The target is an RHIM domain-containing protein from Actinomycetes.

Target sequence: MPEPILTAVATALATKAATGLYDLVKRKFSGNNKATAELEAATPDNPATVTALAERLDEASRQDPEFGAALRTEFEVHQEARSGGVTNHVGTVAEGAKVVQLRDVQGNISL

Starting minibinder: SLKEEIREIIEELTTLIELYINLAIQIREAKASGGSPEKLEQLIELKRVTQQLIKITIEELIAVIAEADDNHN

Predicted starting complex, target first:
Amino acid sequence: MPEPILTAVATALATKAATGLYDLVKRKFSGNNKATAELEAATPDNPATVTALAERLDEASRQDPEFGAALRTEFEVHQEARSGGVTNHVGTVAEGAKVVQLRDVQGNISL
Amino acid sequence: SLKEEIREIIEELTTLIELYINLAIQIREAKASGGSPEKLEQLIELKRVTQQLIKITIEELIAVIAEADDNHN
Repeated sequence: MPEPILTAVATALATKAATGLYDLVKRKFSGNNKATAELEAATPDNPATVTALAERLDEASRQDPEFGAALRTEFEVHQEARSGGVTNHVGTVAEGAKVVQLRDVQGNISL
Repeated sequence: SLKEEIREIIEELTTLIELYINLAIQIREAKASGGSPEKLEQLIELKRVTQQLIKITIEELIAVIAEADDNHN
């Protein structure tokens, strides 16, 4: 069974709203027609397509740990963007907090 | 725009809710039919994850609406 984080990635991909995450996976699956088809087929209408994508991501992450790390990073970026930049990682509070606070205050900097 | 940001969040939330409803239906059907325990466990895990994402998305929507309300007055 896939790790919970990869299940969350697959769910986010099925929404089509996580464009940065989607582009990362699409580039990784480039040249693999079956994997690309599984990515494109993931839909809320059929949860089995979402679990199939999660299993594919798990297999790819096990074969390529750097891809797995990139997936987790992009998912965290997506989640942080959803919360409006307010949710901070403990390890980046000193650095990330200033960037997030400037975005919240000025809004226009993020052009 | 703020209006467009709200629209995008609502569209994503709608998709997550659709998935959640389909999962609830499929889990009930799998329990009734005595299907594969492994498949049932996958559906339950996906439902838990989807619920967490719905909660996060609702919180974002509330925060964005609250910001718009403050700026309008």

Every structure and binding outcome here is a prediction from a modelled interface, not a measurement.

## Position 63

Would I regret ordering A to R at position 63? Not really; predicted binding is about the same. This site on the binder's second helix makes no steady target contact with either side chain, so the added charge seems to have nothing to act on. The starting design remains the current lead.

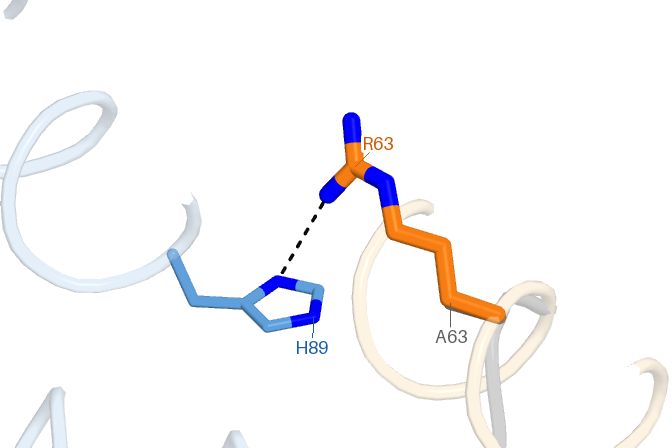
A to R at binder position 63 near target H89, with the old side chain gray, the new one orange and target residues blue. Dashes in these pictures mark polar contacts in a single prediction; the text counts only contacts that most of the models share.

## Positions 12, 19 and 41

Consider E to D at position 12, L to M at 19 and E to V at 41. Do they raise, lower or preserve binding? They are predicted to lower it, and the candidate is set aside.

In the current lead, E12 on the first helix forms a salt bridge with target R82 and a hydrogen bond with H78. Binder L19 rests on target P44 and P47, and binder E41 on target M1. The candidate has no reliable docked structure, so the responsible swap is unclear.

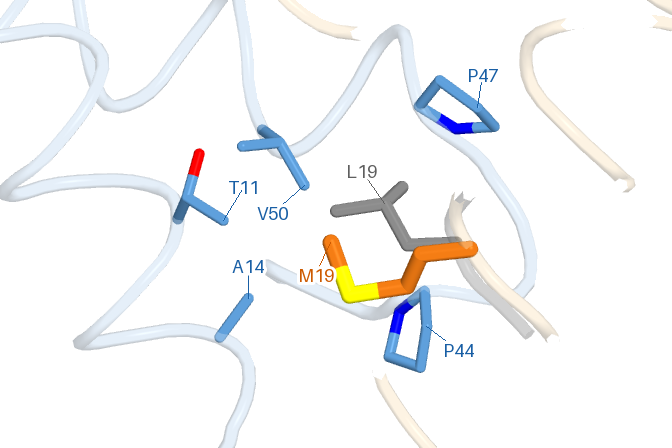
L to M at binder position 19, with target T11, P44, P47 and V50.

## Positions 19 and 46

Is binding diminished with L to V at both positions 19 and 46? Yes, the prediction is weaker, and the current lead stays.

These leucines, on neighboring binder helices, both touch target P47, and L46 also meets target V50 and T51. Valine is shorter and less suited to helices, so it may leave this patch poorly filled, though no dependable placement emerges to confirm that.

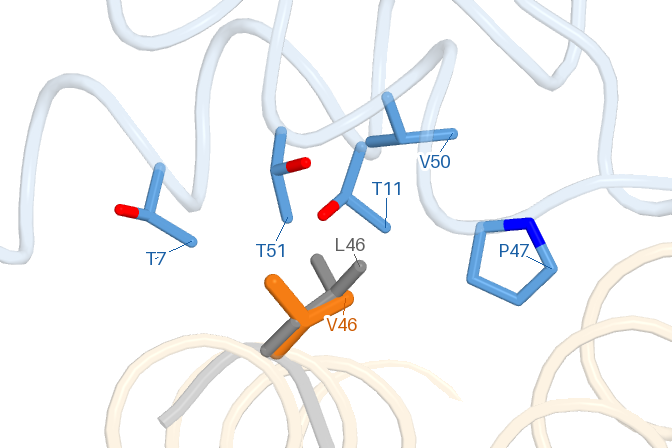
L to V at binder position 46, with target P47, V50 and T51.

## Position 5

Is E to R at position 5 a swap I'd regret? No, it improves predicted binding and becomes the current lead.

Early in the first helix, E5 has no steady target contact, and R5 only grazes target R82, S83 and G84. Binder Q42 gains packing on target T51, while binder E60 loses it on R82. These small changes do not clearly explain the gain.

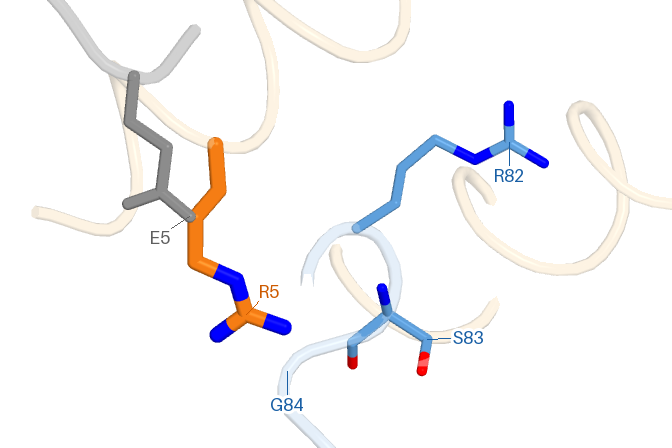
E to R at binder position 5, with target R82, S83 and G84.

## Position 53

What does L to K at position 53 do to binding? It lowers it sharply in the model, and the swap is dropped.

L53, in the middle of the second helix, lies against target A8 and T11. With lysine, the binder finds no convincing fit. Burying a charge against this largely nonpolar surface is probably costly.

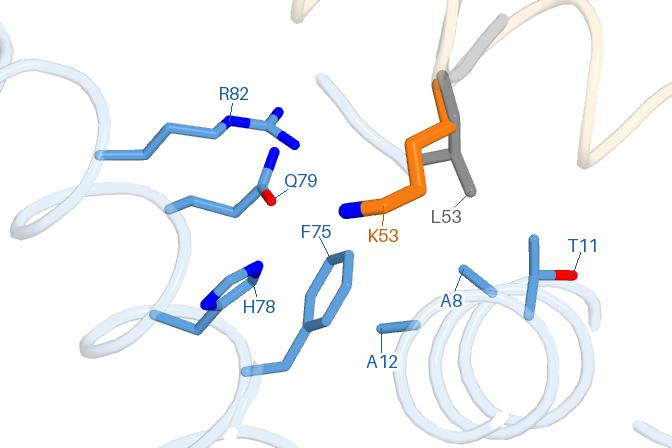
L to K at binder position 53, with target A8, T11 and F75.

## Positions 42 and 53

Is binding diminished with Q to M at position 42 and L to M at 53? No, it is predicted to be enhanced, and both swaps enter the current lead.

M42 gives up glutamine's hydrogen bond to target E55 but keeps packing on T51 and E55 and adds P2. M53 retains target A8 and T11 and reaches F75, while binder L43 picks up target P47. Flexible, nonpolar methionines plausibly fit these surfaces more fully, though neither can be credited alone.

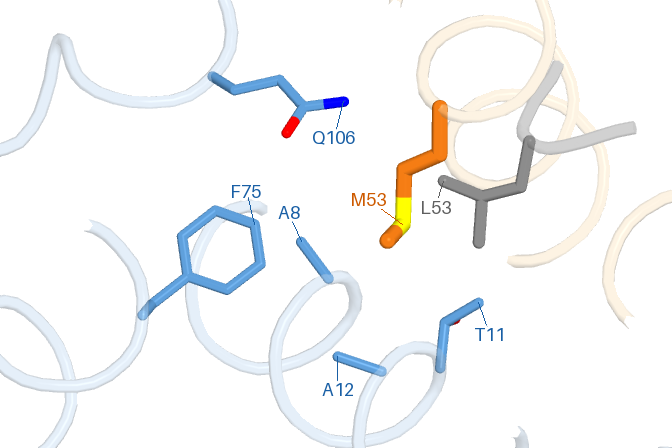
L to M at binder position 53, with target A8, T11, A12 and F75.

## Positions 22 and 66

Would I regret N to R at position 22 with A to N at 66? Probably; predicted binding gets worse, so neither is kept.

N22, on the first helix, hydrogen-bonds to the backbone of target P44. Arginine trades that bond for a salt bridge with target D45, and binder Q26 loses its hydrogen bond to target N46. Position 66 has no steady contact either way, which suggests that the exposed salt bridge is a poor substitute for the lost bonds.

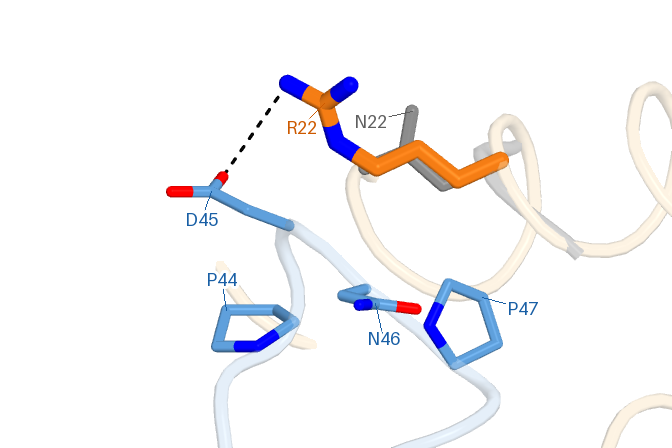
N to R at binder position 22, with target P44, D45, N46 and P47.

## Positions 26, 45, 51 and 55

Consider Q to E at position 26, E to Q at 45, Q to A at 51 and K to R at 55. Which way does binding move? Up, by prediction, and all four join the current lead.

Q45, on the second helix, keeps its contact with target M1 and adds hydrogen bonds to T7 and the backbone of P2. Unlike glutamate, its amide can donate to a backbone carbonyl, making it a plausible contributor. Binder E26 stays on target P47 without a bond to N46, and binder positions 51 and 55 have no steady contacts.

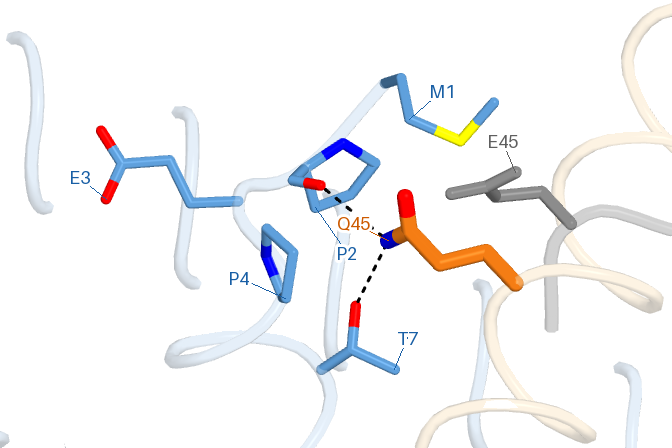
E to Q at binder position 45, with target M1, P2, P4 and T7.

## Position 53 again

Is binding diminished by M to N at position 53? Yes, greatly, according to the model, so methionine stays.

M53 covers target A8, T11 and F75, whereas the asparagine candidate cannot be placed with confidence. Together with the lysine result, this suggests that the site needs a sizeable nonpolar side chain.

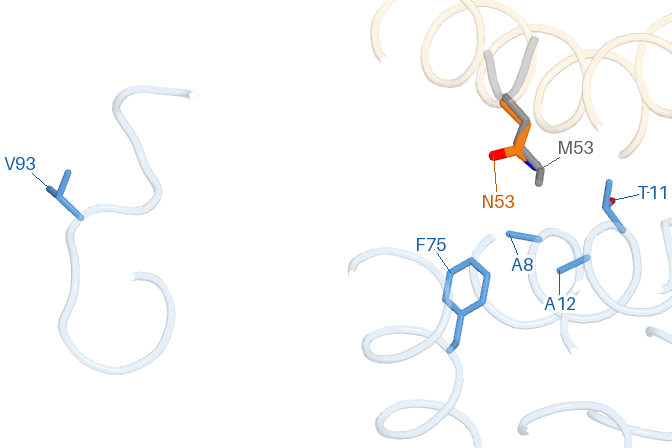
M to N at binder position 53, with target A8, T11 and F75.

## Position 60

Is E to P at position 60 an order I'd regret? Not really; computed binding barely changes, and the current lead stands.

Late in the second helix, E60 forms a salt bridge with target R82 and touches S83. Proline simply packs on R82, and binder I9 loses its contact there. This particular salt bridge appears dispensable.

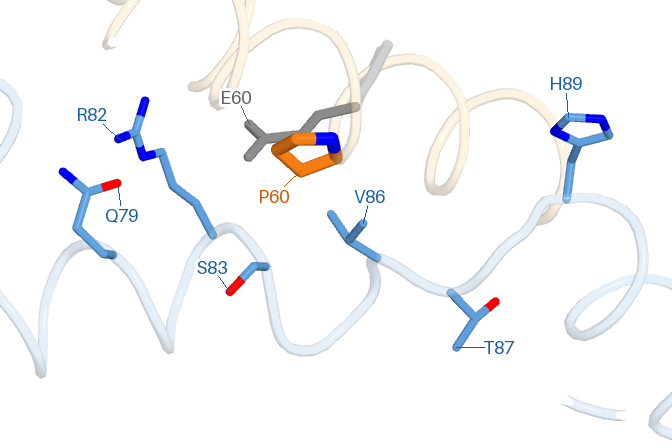
E to P at binder position 60, with target R82 and S83.

## Position 22 again

Does N to L at position 22 raise, lower or preserve binding? It is predicted to lower it steeply, and asparagine stays.

Leucine is similar in size, but its side chain cannot hydrogen-bond to the backbone of target P44, and no trustworthy complex results. The arginine candidate also loses this bond, so it likely helps anchor the first helix.

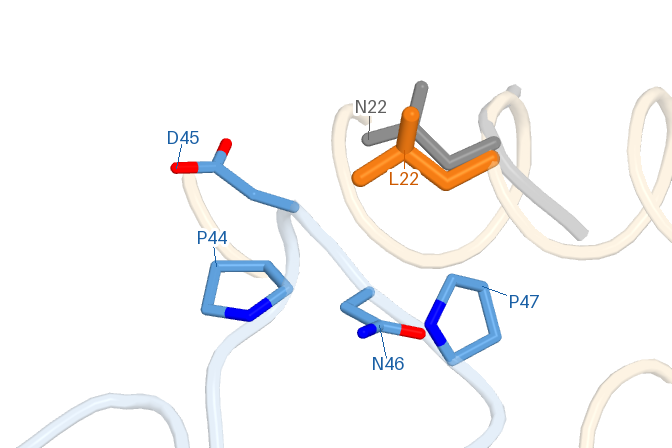
N to L at binder position 22, with target P44, D45 and P47.

## Position 60 again

Is binding diminished by E to R at position 60? Yes, predicted binding falls a long way, and the swap is discarded.

A positive charge now sits beside target R82, where there was a salt bridge. The binder shifts, with its M42 leaving target E55 and its M53 leaving target A8. Since proline is tolerated, repulsion is a likelier cause than the missing bridge.

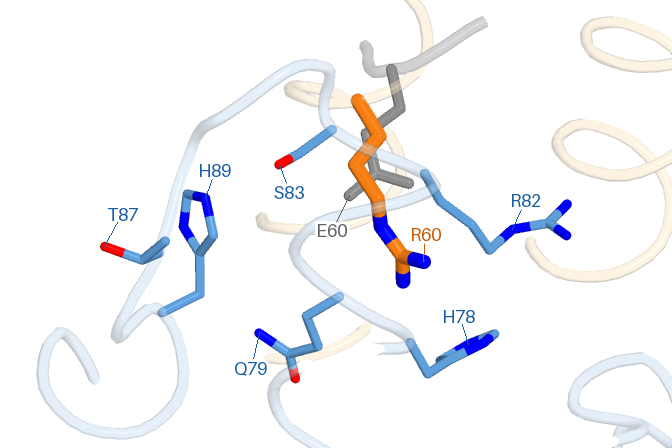
E to R at binder position 60, with target R82 and S83.

## Position 12

Would I regret E to D at position 12 on its own? Probably; modelled binding weakens, and glutamate stays.

Aspartate keeps the salt bridge with target R82 but no longer touches A17. Binder M53 also loses target F75, and binder T57 stops packing on R82. Charge alone seems insufficient here, with glutamate's extra length helping the surrounding fit.

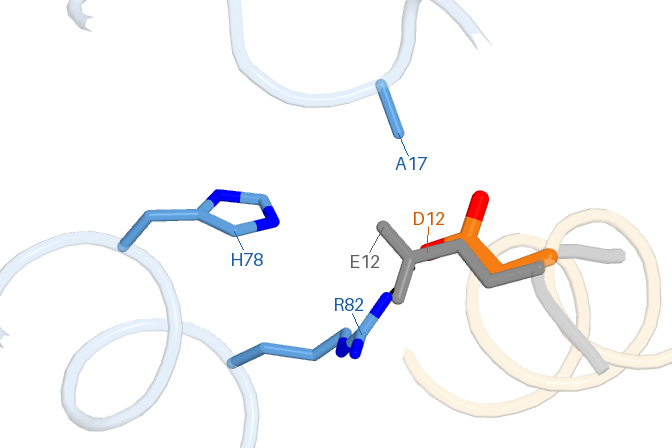
E to D at binder position 12, with target A17, H78 and R82.

## Positions 15, 23 and 59

Consider T to P at position 15, L to S at 23 and E to R at 59. What happens to binding? It is predicted to rise, and this candidate becomes the current lead.

Binder P15 keeps target T15 but loses P44, binder S23 only brushes target P47, and position 59 has no steady contact. The binder settles differently, bringing its L19 onto target T11 and V50. That packing may explain the gain, but it cannot be traced to one swap.

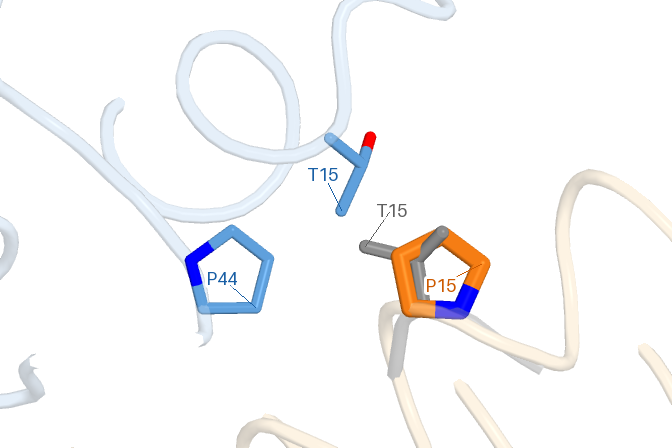
T to P at binder position 15, with target T15 and P44.

## Positions 12, 23 and 57

Is binding diminished with E to V at position 12, S to I at 23 and T to H at 57? Yes, severely in the prediction, and none is kept.

Target R82 loses both its salt bridge from binder E12 and its hydrogen bond from binder T57. None of the new side chains makes steady contact, and the binder moves, taking its L19 off target T11 and V50. Losing the hold on R82 is a plausible cause.

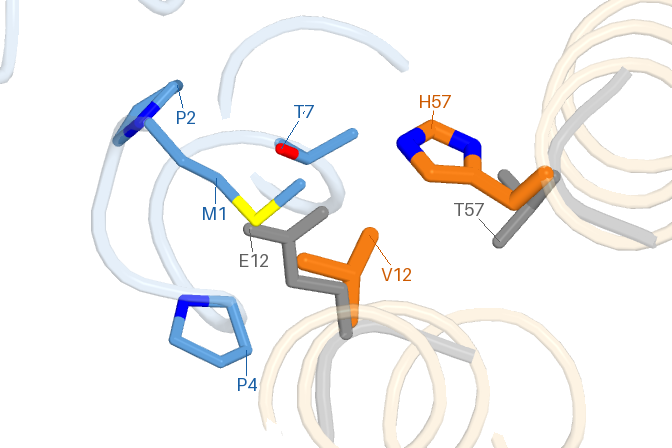
E to V at binder position 12 and T to H at 57, with target M1, P2, P4 and T7.

## Positions 42 and 60

Would I regret M to L at position 42 with E to K at 60? Very likely; predicted binding is far worse, and the current lead holds.

No credible docking emerges. Lysine would put a positive charge near target R82, as arginine did at this position. Branched leucine may also fit less well where M42 spans target M1, P2, T51 and E55, but the effects cannot be separated.

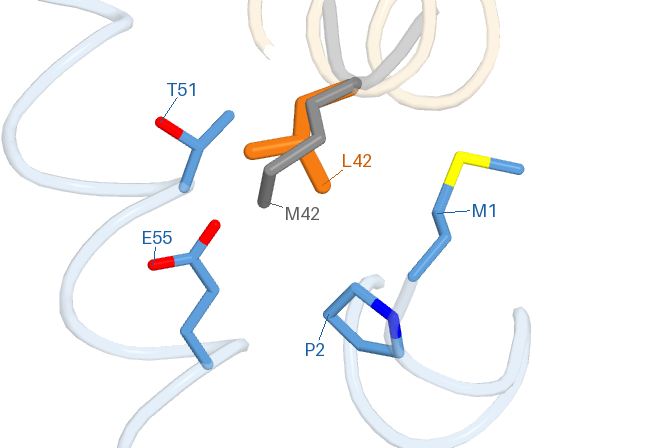
M to L at binder position 42, with target M1, P2, T51 and E55.

## Positions 16, 18, 19 and 45

Consider L to F at position 16, E to Q at 18, L to E at 19 and Q to M at 45. Is binding raised, lowered or preserved? Heavily lowered, by prediction, so all four are dropped.

With no reliable placement, the reasons are conjecture. E19 would push a charge into the patch that leucine fills among target T11, P44, P47 and V50, and M45 cannot make glutamine's hydrogen bonds. Binder Q18 would remove a repulsion with target D45, while F16 adds bulk at a lightly touching site.

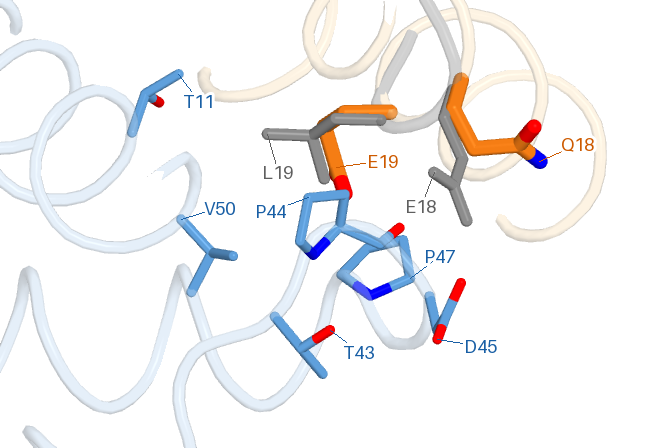
L to E at binder position 19 and E to Q at 18, with target T11, P44, D45, P47 and V50.

## Position 57

Is binding diminished by T to D at position 57? No, it is predicted to be enhanced, and the swap is kept.

Threonine's hydrogen bond to target R82 disappears, and aspartate makes only faint contact. However, binder E12 regains target T15 and its hydrogen bond to H78, and binder P15 reaches target P44. The benefit may come from a better-seated first helix, perhaps aided by negative charge near R82.

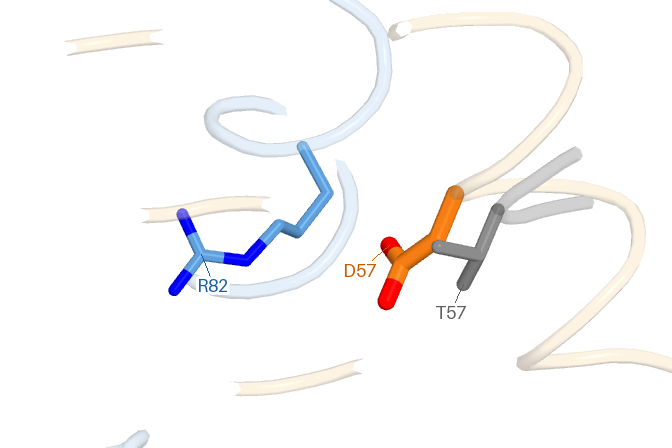
T to D at binder position 57, with target R82.

## What this target wants

That candidate is the best overall, with a confidently modelled interface and far better predicted binding than the starting design.

Final minibinder: SLKERIREIIEELTPLIELYINSAIEIREAKASGGSPEKLEMLIQLKRVTAQMIRIDIRELIAVIAEADDNHN

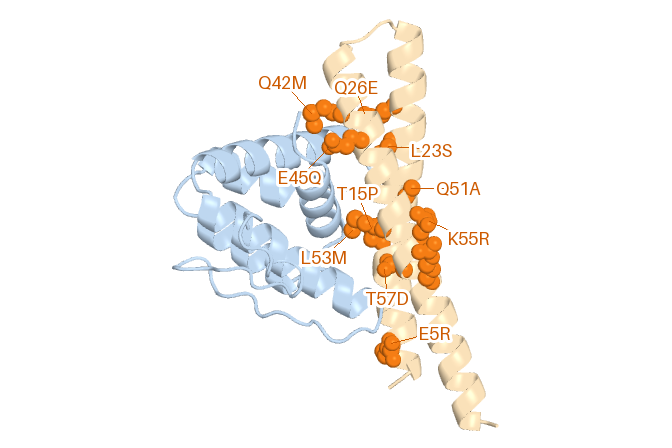
The final complex, with the target pale blue, the binder pale orange and side chains that differ from the start as orange spheres.

The predictions favor a nonpolar center: binder L19 and L46 against target P47 and V50, V49 on target T7 and A8, M53 reaching target F75, and M42 beside target P2 and T51. Around it, they favor well-placed polar groups: binder N22 bonding to the backbone of target P44, Q45 to target P2 and T7, and E12 to target H78 and R82. Aspartate is preferred to threonine at binder position 57.

They argue against charged or small polar side chains at binder position 53, shortening E12 or the central leucines, giving up N22's backbone bond, and placing a positive charge at position 60 beside target R82.